# Editing a minibinder against a flavin reductase domain protein

The target was a flavin reductase domain-containing protein from Sphingopyxis.

Target sequence: MTNAVLPDAGDIAGALKLGLRRLAKAVVVVTAHRGDARAAMTATAVSELSLDPPSLLVCANRSASMFPLLKDGADFCVNILDGSHRAIADRCAGGAAGDARFAEGDWRQAANGGWVLGDAQASFACAFEQAHFYGTHGIFIGRVIDVRIAGEVGPLIYVDGAFRS

Starting minibinder: DGSFFKLLFIFDFDMPQSKEEITNAIEGLEEVLEEHKNGEVQLSPQIVKEVKEFIEFLKKKLAKL

Predicted complex (target, then binder):
């Protein structure tokens, strides 16, 4: 047998993760909702997709707290955090449990019935469009139905494993 | 703790904490392992190992709640 156990499958993923520390990212909080249920998660795996239709995507681990909602086609919001939002980022990353993630911050309801942060850099209310699954993750495409922009440009940045503002 | 799961967590900051969050995470991870077993998803042996270990970590965390 000539198959080396792939350090390259594990090695490539590890190398990718190390390389991606150099990619500066704006920190967001994604919120999802369906009926009375809501969830929030801190994330950086978000991207514009198209302007026609106006659309975004978010990537979520199958272990993410909101994954069942997203898999069921929940609408979601993307909140680009301000440099002052470190505490909200920590809370929504697991510093708080469940609905307690919403206990701090200027949370308001958006056009899709979801939750946006009133003093976010920008917030995007999305209607669910498509889901695509790949490995341990899903890609969730949403059509942007409302945009809010606040304050001067000053997003919370994550690079090399650390927050910057 | 979280450092042991270096390949599973690339960009997610969402560590499950409530009983519901932990239960959902376990279910989602068990589903991807079953899909891998059935050939529906391709995971490396190292990712499979990390997923199984994270499930065990989450089960211990759930038991303390």
């Amino acid at each position: 047998m000539t198959n080396a156990v792939l350090p390259d499958a594990g090695d490539i993923a590890g190398a990718l993760k190390l390389g991606l520390r150099r990619l500066a990212k704006a920190v967001v909080v994604v919120t999802a909702h369906r009926g009375d249920a809501r969830a929030a998660m801190t994330a950086t795996a978000v991207s514009e997709l198209s302007l026609d239709p106006p659309s975004l995507l978010v990537c979520a681990n199958r272990s993410a707290s909101m994954f069942p909602l997203l898999k069921d086609g929940a609408d979601f919001c993307v909140n680009i955090l301000d440099g002052s939002h470190r505490a909200i980022a920590d809370r929504c990353a697991g510093g708080a449990a469940g609905d307690a993630r919403f206990a701090e911050g200027d949370w308001r309801q958006a056009a899709n019935g979801g939750w946006v942060l009133g003093d976010a850099q920008a917030s995007f209310a999305c209607a669910f469009e498509q889901a695509h699954f790949y490995g341990t993750h899903g890609i969730f495409i949403g059509r942007v139905i409302d945009v809010r922009i606040a304050g001067e440009v000053g997003p919370l940045i994550y690079v090399d494993g650390a927050f910057r503002s | 703790d979280g450092s042991f799961f270096k390949l599973l967590f690339i960009f997610d900051f969402d560590m499950p904490q409530s009983k519901e969050e932990i239960t959902n995470a376990i279910e989602g991870l068990e589903e991807v392992l079953e899909e891998h077993k059935n050939g529906e998803v391709q995971l490396s042996p190292q990712i499979v190992k990390e997923v199984k270990e994270f499930i065990e970590f989450l089960k211990k965390k759930l038991a303390k709640l």

Every structure and outcome here came from a computer prediction, and none was measured at the bench.

## The first helix and the loop before it

Round 1 made two edits in the binder's first helix, L29V and E35Y. Leu29 had rested against the target's Ser63, and Glu35 had formed a salt bridge with the target's Arg62. The pair ranked worse than the starting design, which remained the current lead. The variant could not be placed reliably on the target, so there were no new contacts to explain why.

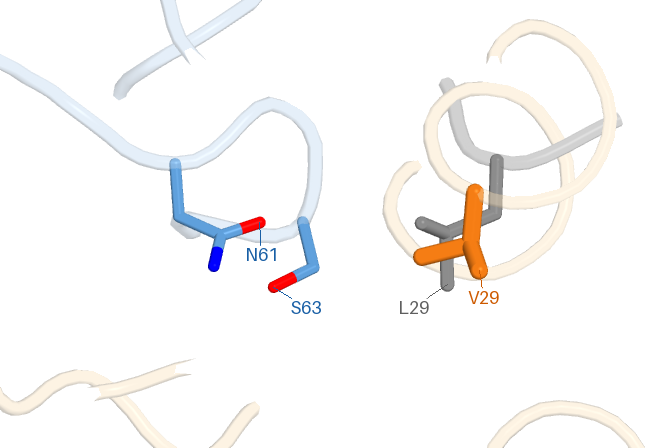
The binder's L29V edit beside target Asn61 and Ser63, with the old side chain gray, the new one orange and target residues blue. In every panel, a dashed line is a polar contact in that particular model; the text goes by what most predictions agree on, which may be fewer bonds.

Round 2 combined F9L with V32I. The backbone of Phe9 had hydrogen-bonded to target Lys17, while Val32 had leaned on target Arg62. This was predicted to be harmful. Ile32 reached target Thr136 as well, but Leu9 held no lasting contact, and binder Glu31 lost its salt bridge to target Lys71. Such losses may have outweighed the extra packing.

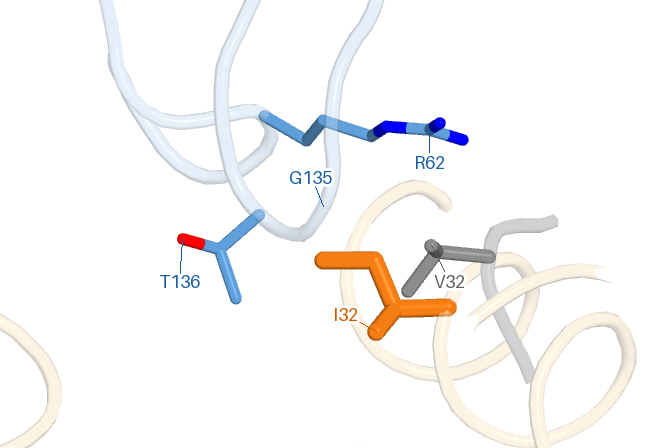
V32I, shown with target Arg62, Gly135 and Thr136.

Next came F5Y and D14H. Phe5 had only grazed target Lys17, whereas Asp14 had touched the target's Met41, hydrogen-bonded to its Ser65 and paired with its Arg101. The variant ranked far worse, and its placement was uncertain. Asp14 was the likelier loss, since a bulkier, mostly neutral histidine is a poor substitute for a carboxylate beside an arginine.

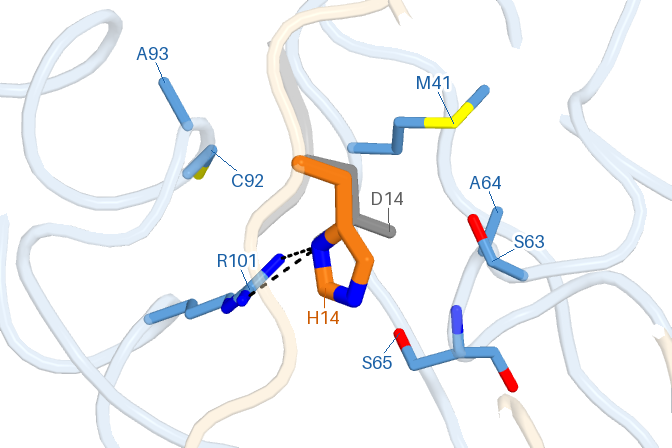
D14H among target residues including Met41, Ser65 and Arg101.

In round 4 the edits were D12L and F57Y. Asp12 had hydrogen-bonded to the backbone of target Asn61, and Phe57, in the second helix, had no regular partner on the target. The design ranked worse. Leu12 settled against target Met41 and Asn61, but binder Lys6, Leu7 and Leu8 each lost a contact, suggesting that the loop had been disturbed.

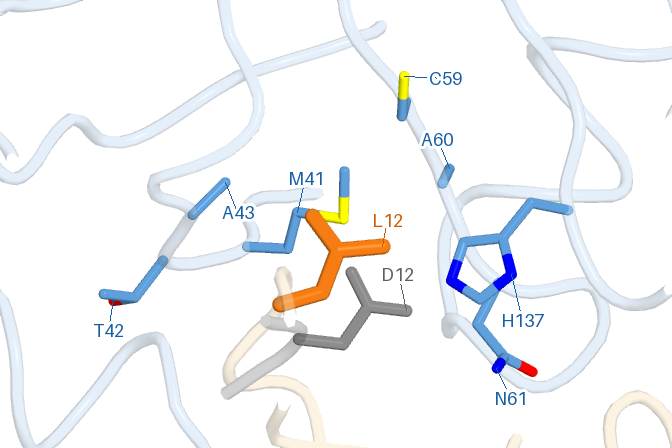
D12L near target Met41, Asn61 and His137.

Round 5 tried F11M with A25Y. In the loop, Phe11 had lain against target Leu20 and Lys25; in the first helix, Ala25 had sat against target Ser63. These edits were predicted to be very harmful, and no dependable complex emerged. Perhaps a tyrosine ring was too large for the space an alanine had filled.

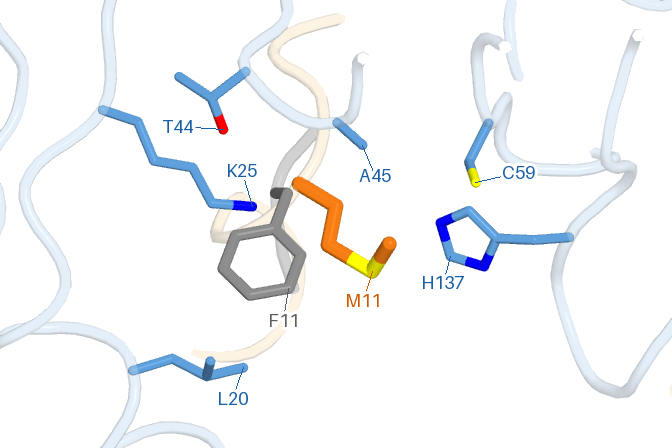
F11M, with target Leu20, Lys25 and Thr44 among the residues drawn.

Round 6 changed the same two residues, with those same contacts, through F11N and A25S. This design ranked better and became the current lead, carrying both edits forward. Asn11 only brushed target Thr44 and Tyr158. Ser25 stayed against target Ser63 and added a hydrogen bond to its backbone, while binder Asn24 gained one to the backbone of target Ser65. A small hydroxyl plausibly suited this polar surface, though neither edit was tested alone.

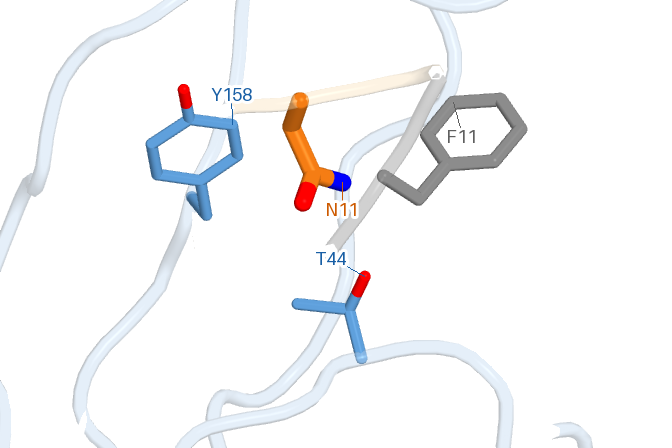
F11N beside target Thr44 and Tyr158, with the earlier binder laid onto the variant's pose.

## The loop around binder Phe13

Round 7 brought F13P and Q17T. Phe13 had nestled among the target's Thr42, Ala43, Thr44, Tyr158 and Phe163. Gln17 had touched target Gly94 and Ala97, with a hydrogen bond to the glycine's backbone. The result ranked far worse, with no trustworthy placement. Proline removes the aromatic ring and restricts the backbone, and either effect could have unseated the loop.

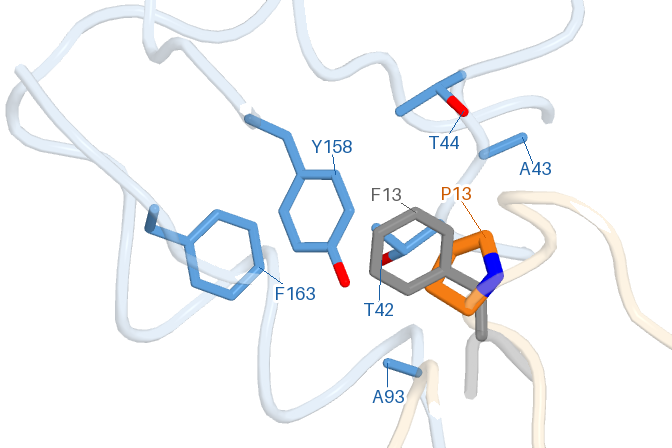
F13P facing target Thr42, Ala43, Thr44, Tyr158 and Phe163.

In round 8, F13W changed the residue in that same pocket, and F54M replaced a second-helix residue that had skimmed target Ser63. Together they were predicted to be strongly harmful. Trp13 kept the same neighbors and Met54 had no persistent contact, while hydrogen bonds from binder Phe9 and Asn24 disappeared. The larger ring may have nudged the binder out of position, or Met54 may have supported its helices less well.

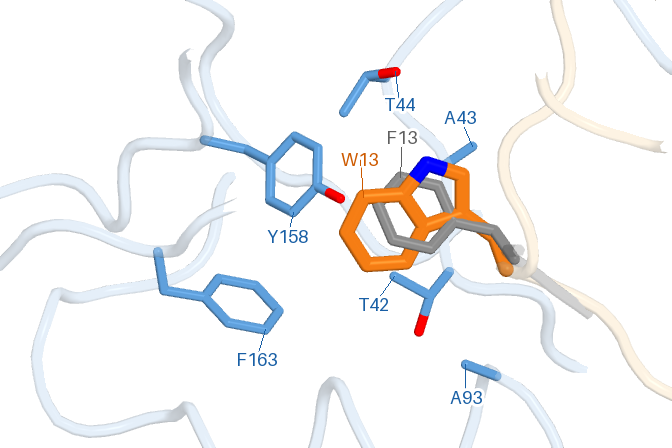
F13W with target Thr42, Thr44, Tyr158 and Phe163 nearby.

Round 9 paired F13L with Q17A, again replacing the pocket's phenylalanine and the glutamine beside target Gly94. This was predicted to be harmless, ranking about the same, and the current lead stayed. Leu13 retained target Tyr158 and Phe163, Ala17 retained target Ala97, and binder Asp14 lost its hydrogen bonds to target Ser65. Hydrophobic contact with the aromatic pair apparently sufficed, and the glutamine's hydrogen bond seemed dispensable here.

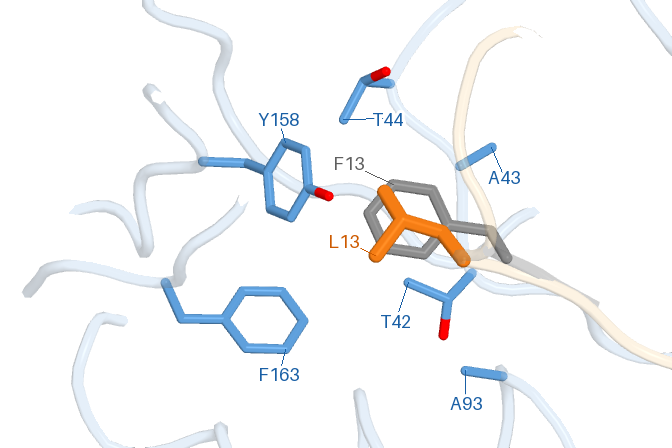
F13L and target residues including Tyr158 and Phe163.

## Around the target's Lys71, Arg101 and Arg62

The edits in round 10 were F9Y and E31V. Phe9 had bonded through its backbone to target Lys17, and Glu31, on the first helix, had formed a salt bridge with target Lys71. The variant ranked far worse. Tyr9 preserved the backbone bond, but Val31 scarcely reached target Arg62 and offered the lysine no charge. The missing salt bridge was the most visible candidate for the decline.

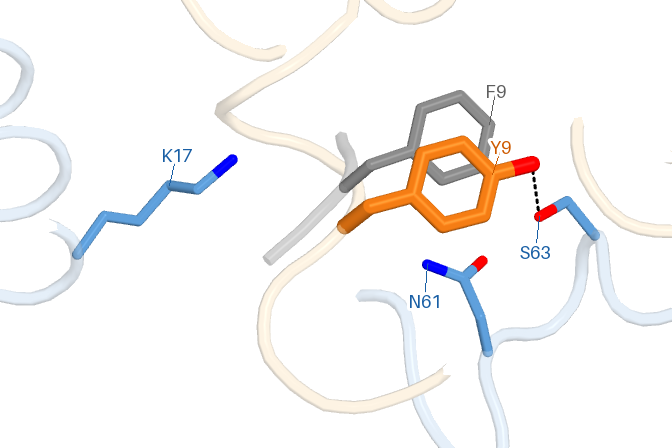
F9Y, shown with target Lys17, Asn61 and Ser63.

Round 11 introduced F13E and G28S. Phe13 had filled the pocket by target Tyr158, and Gly28, in the first helix, had just reached target Arg62. The combination was predicted to be very harmful. Ser28 made fuller contact with the arginine, but Glu13 hardly engaged the pocket, and binder Glu21 lost its salt bridge to target Arg101. A carboxylate is costly to bury, which probably made it a poor match for those aromatic walls.

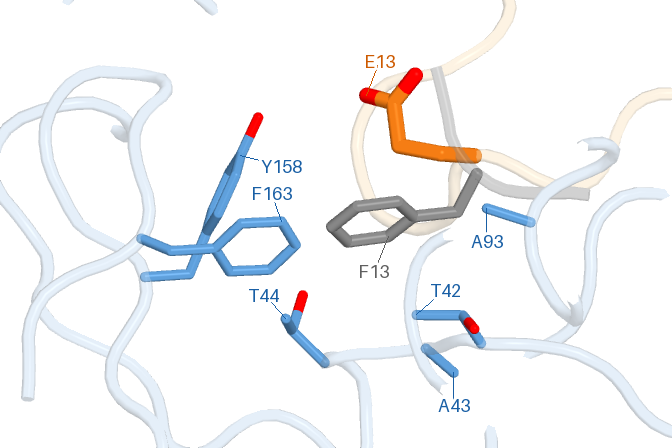
F13E beside target Thr42, Ala93 and Tyr158.

Then came F9L with E21A. Phe9 had its backbone bond to target Lys17. Glu21, in the first helix, had touched the target's Ser65, hydrogen-bonded to the backbone of its Gly98 and paired with its Arg101. This ranked far worse and gave no reliable arrangement. Alanine could supply neither polar interaction, although F9L, already part of an unfavorable pair, may have shared the blame.

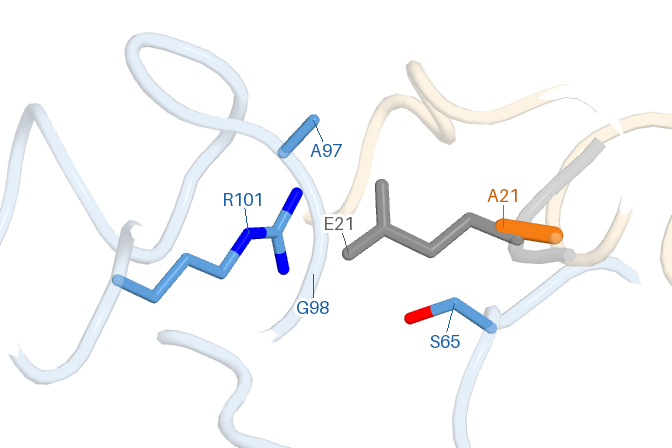
E21A near target Ser65, Ala97, Gly98 and Arg101.

Round 13 made F5V and E35W, at a residue in glancing contact with target Lys17 and another salt-bridged to target Arg62. The edits were predicted to be strongly harmful. Trp35 lay against target Arg62 and Phe133, but Val5 found no stable partner, and binder Phe9 lost its bond to target Lys17. The new packing may have failed to compensate for a looser loop.

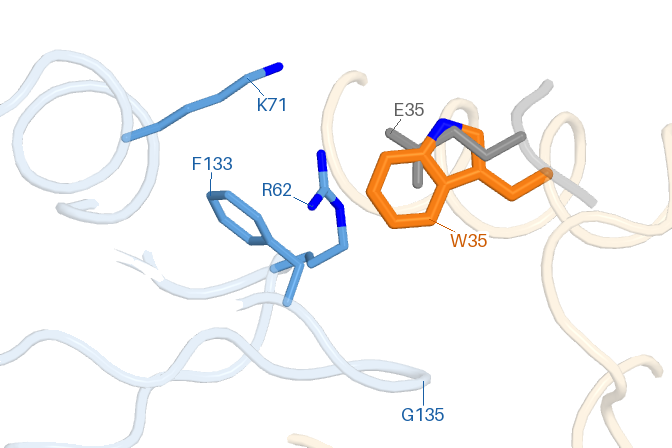
E35W with target Arg62, Lys71, Phe133 and Gly135.

In round 14, E21M and E35Q replaced the glutamates that had paired with target Arg101 and Arg62, respectively. The design ranked far worse, and its position on the target was unresolved. Methionine has roughly glutamate's reach without its charge, so this and the alanine variant were both consistent with a need for an acid at binder position 21.

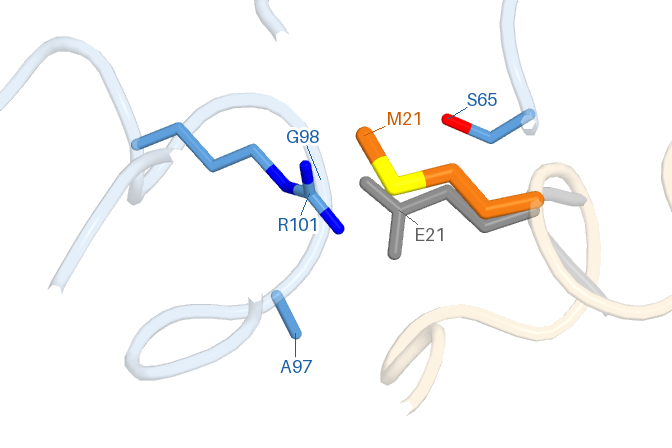
E21M laid onto the earlier design's pose, beside target Ser65, Gly98 and Arg101.

Round 15 tested Q17H and E31M. Gln17 had hydrogen-bonded to the backbone of target Gly94, and Glu31 had paired with target Lys71. The variant ranked far worse than the current lead. Both new side chains still touched those partners, but without the polar interactions, and binder Phe13, Asp14 and Met15 each lost a contact. Histidine may have disturbed the loop where alanine had fitted, compounding the loss of charge at position 31.

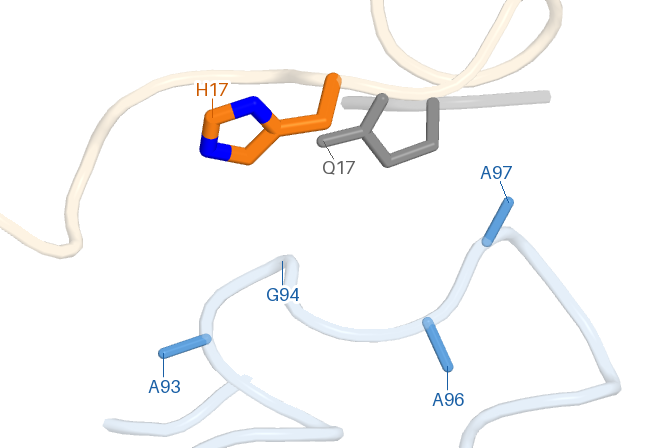
Q17H alongside target Ala93, Gly94, Ala96 and Ala97.

Round 16 joined V32W to E35Q. Both old residues had met target Arg62, Val32 through packing and Glu35 through a salt bridge. The pair was predicted to be helpful, and both edits passed into the current lead. Trp32 spread across target Arg62, Gly135 and Thr136, while Gln35 only grazed target Arg62 and Lys71. Binder Phe5 and Asp12 gained hydrogen bonds, though Ser25 and Val41 lost some packing. Tryptophan's broad face is well suited to lying along an arginine and may have driven the gain, but it was never tried alone. That Gln35 was tolerated here also pointed toward E21M as the trouble in round 14.

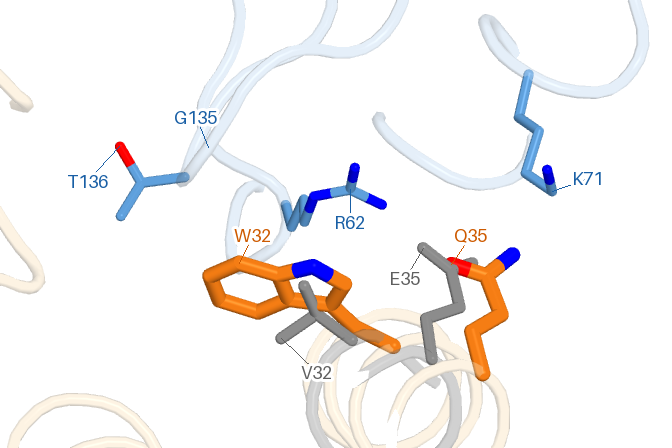
V32W and E35Q with target Arg62, Lys71, Gly135 and Thr136.

## Around the target's Asn61 and Ser63

Round 17 made L29R and F54M, one in each helix. In the current lead both old residues had rested on target Ser63, and Leu29 also on target Arg62. This ranked far worse, leaving no convincing complex to inspect. An arginine beside the target's own might have been repelled, but F54M had now appeared in two unfavorable pairs and could not be cleared.

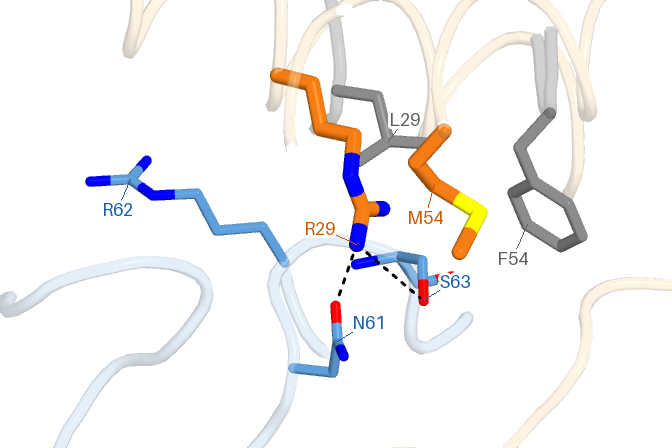
L29R and F54M near target Asn61, Arg62 and Ser63.

Round 18 put two lysines in the loop, D12K and S18K. Asp12 had hydrogen-bonded to target Asn61 and His137, and Ser18 had touched target Ala97. The change was predicted to be very harmful, and the binder could not be positioned with confidence. Added positive charge may have been unwelcome near target Arg101, and a charged lysine side chain cannot accept hydrogen bonds as aspartate does.

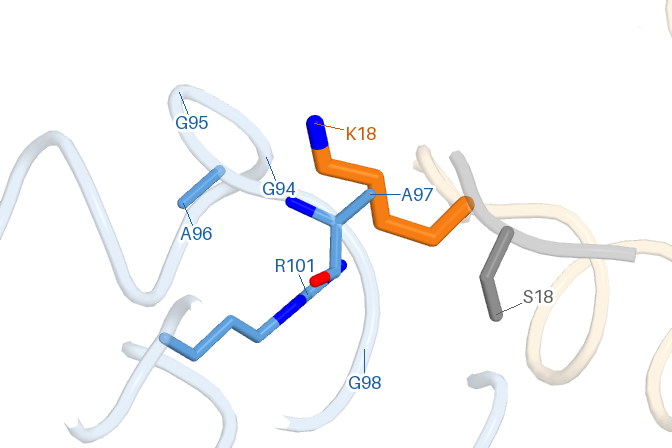
S18K laid onto the earlier design's pose, near target Gly94, Ala97 and Arg101.

Round 19 combined F13T and S25N. Phe13 had occupied the pocket by target Tyr158 and Phe163, and Ser25 had bonded to the backbone of target Ser63. The variant ranked far worse. Asn25 hydrogen-bonded to the backbone of target Arg62, Ser63 and Ala64, but the binder shifted, Thr13 made only faint contacts, and the loop lost its backbone bonds to target Lys17. Threonine was probably too small and polar to hold the pocket, and the longer asparagine may have contributed to the shift.

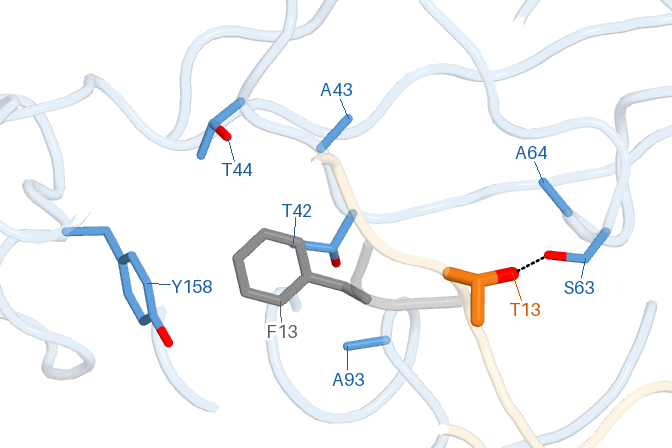
F13T among target residues including Ser63, Ala64, Ala93 and Tyr158.

## The whole interface

The best design came from round 16 and carried F11N, A25S, V32W and E35Q. It ranked far better than the start, with a confidently predicted interface.

Final sequence: DGSFFKLLFINDFDMPQSKEEITNSIEGLEEWLEQHKNGEVQLSPQIVKEVKEFIEFLKKKLAKL

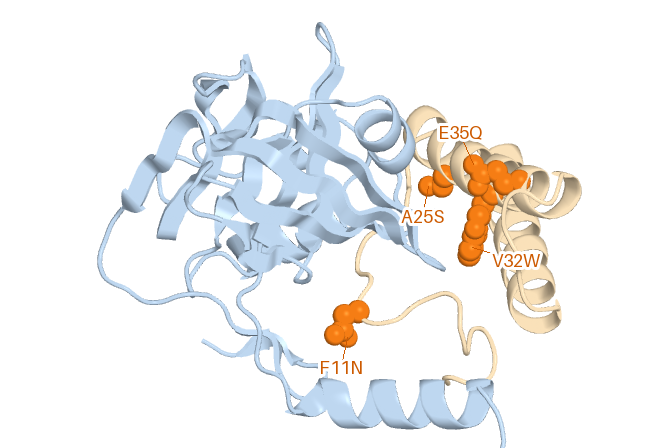
The whole final complex, with the target pale blue, the binder pale orange and side chains that differ from the start as orange spheres.

So what did this target want from a binder? Because the edits came in pairs, each preference is an inference. In the binder's loop, the predictions favored a medium-sized hydrophobic side chain at position 13, phenylalanine or perhaps leucine, against target Tyr158 and Phe163. They favored keeping Asp12 beside target Asn61 and His137, and the loop's backbone within reach of target Lys17. They also favored acids at binder positions 14 and 21 for target Arg101, and at position 31 for target Lys71.

Along the helices, the favored design had a small hydrogen-bonding serine at position 25, hydrophobic Leu29 and Phe54 over target Ser63, and a broad aromatic at position 32 against target Arg62. It did without a ring at position 11 or a charge at position 35.

The predictions argued against proline, polar residues and possibly tryptophan at binder position 13, bulk at 25, new positive charges at 12, 18 or 29, and removing the acids at 14, 21 or 31. Extra contacts at an edited site were often not enough when the loop lost its hold elsewhere.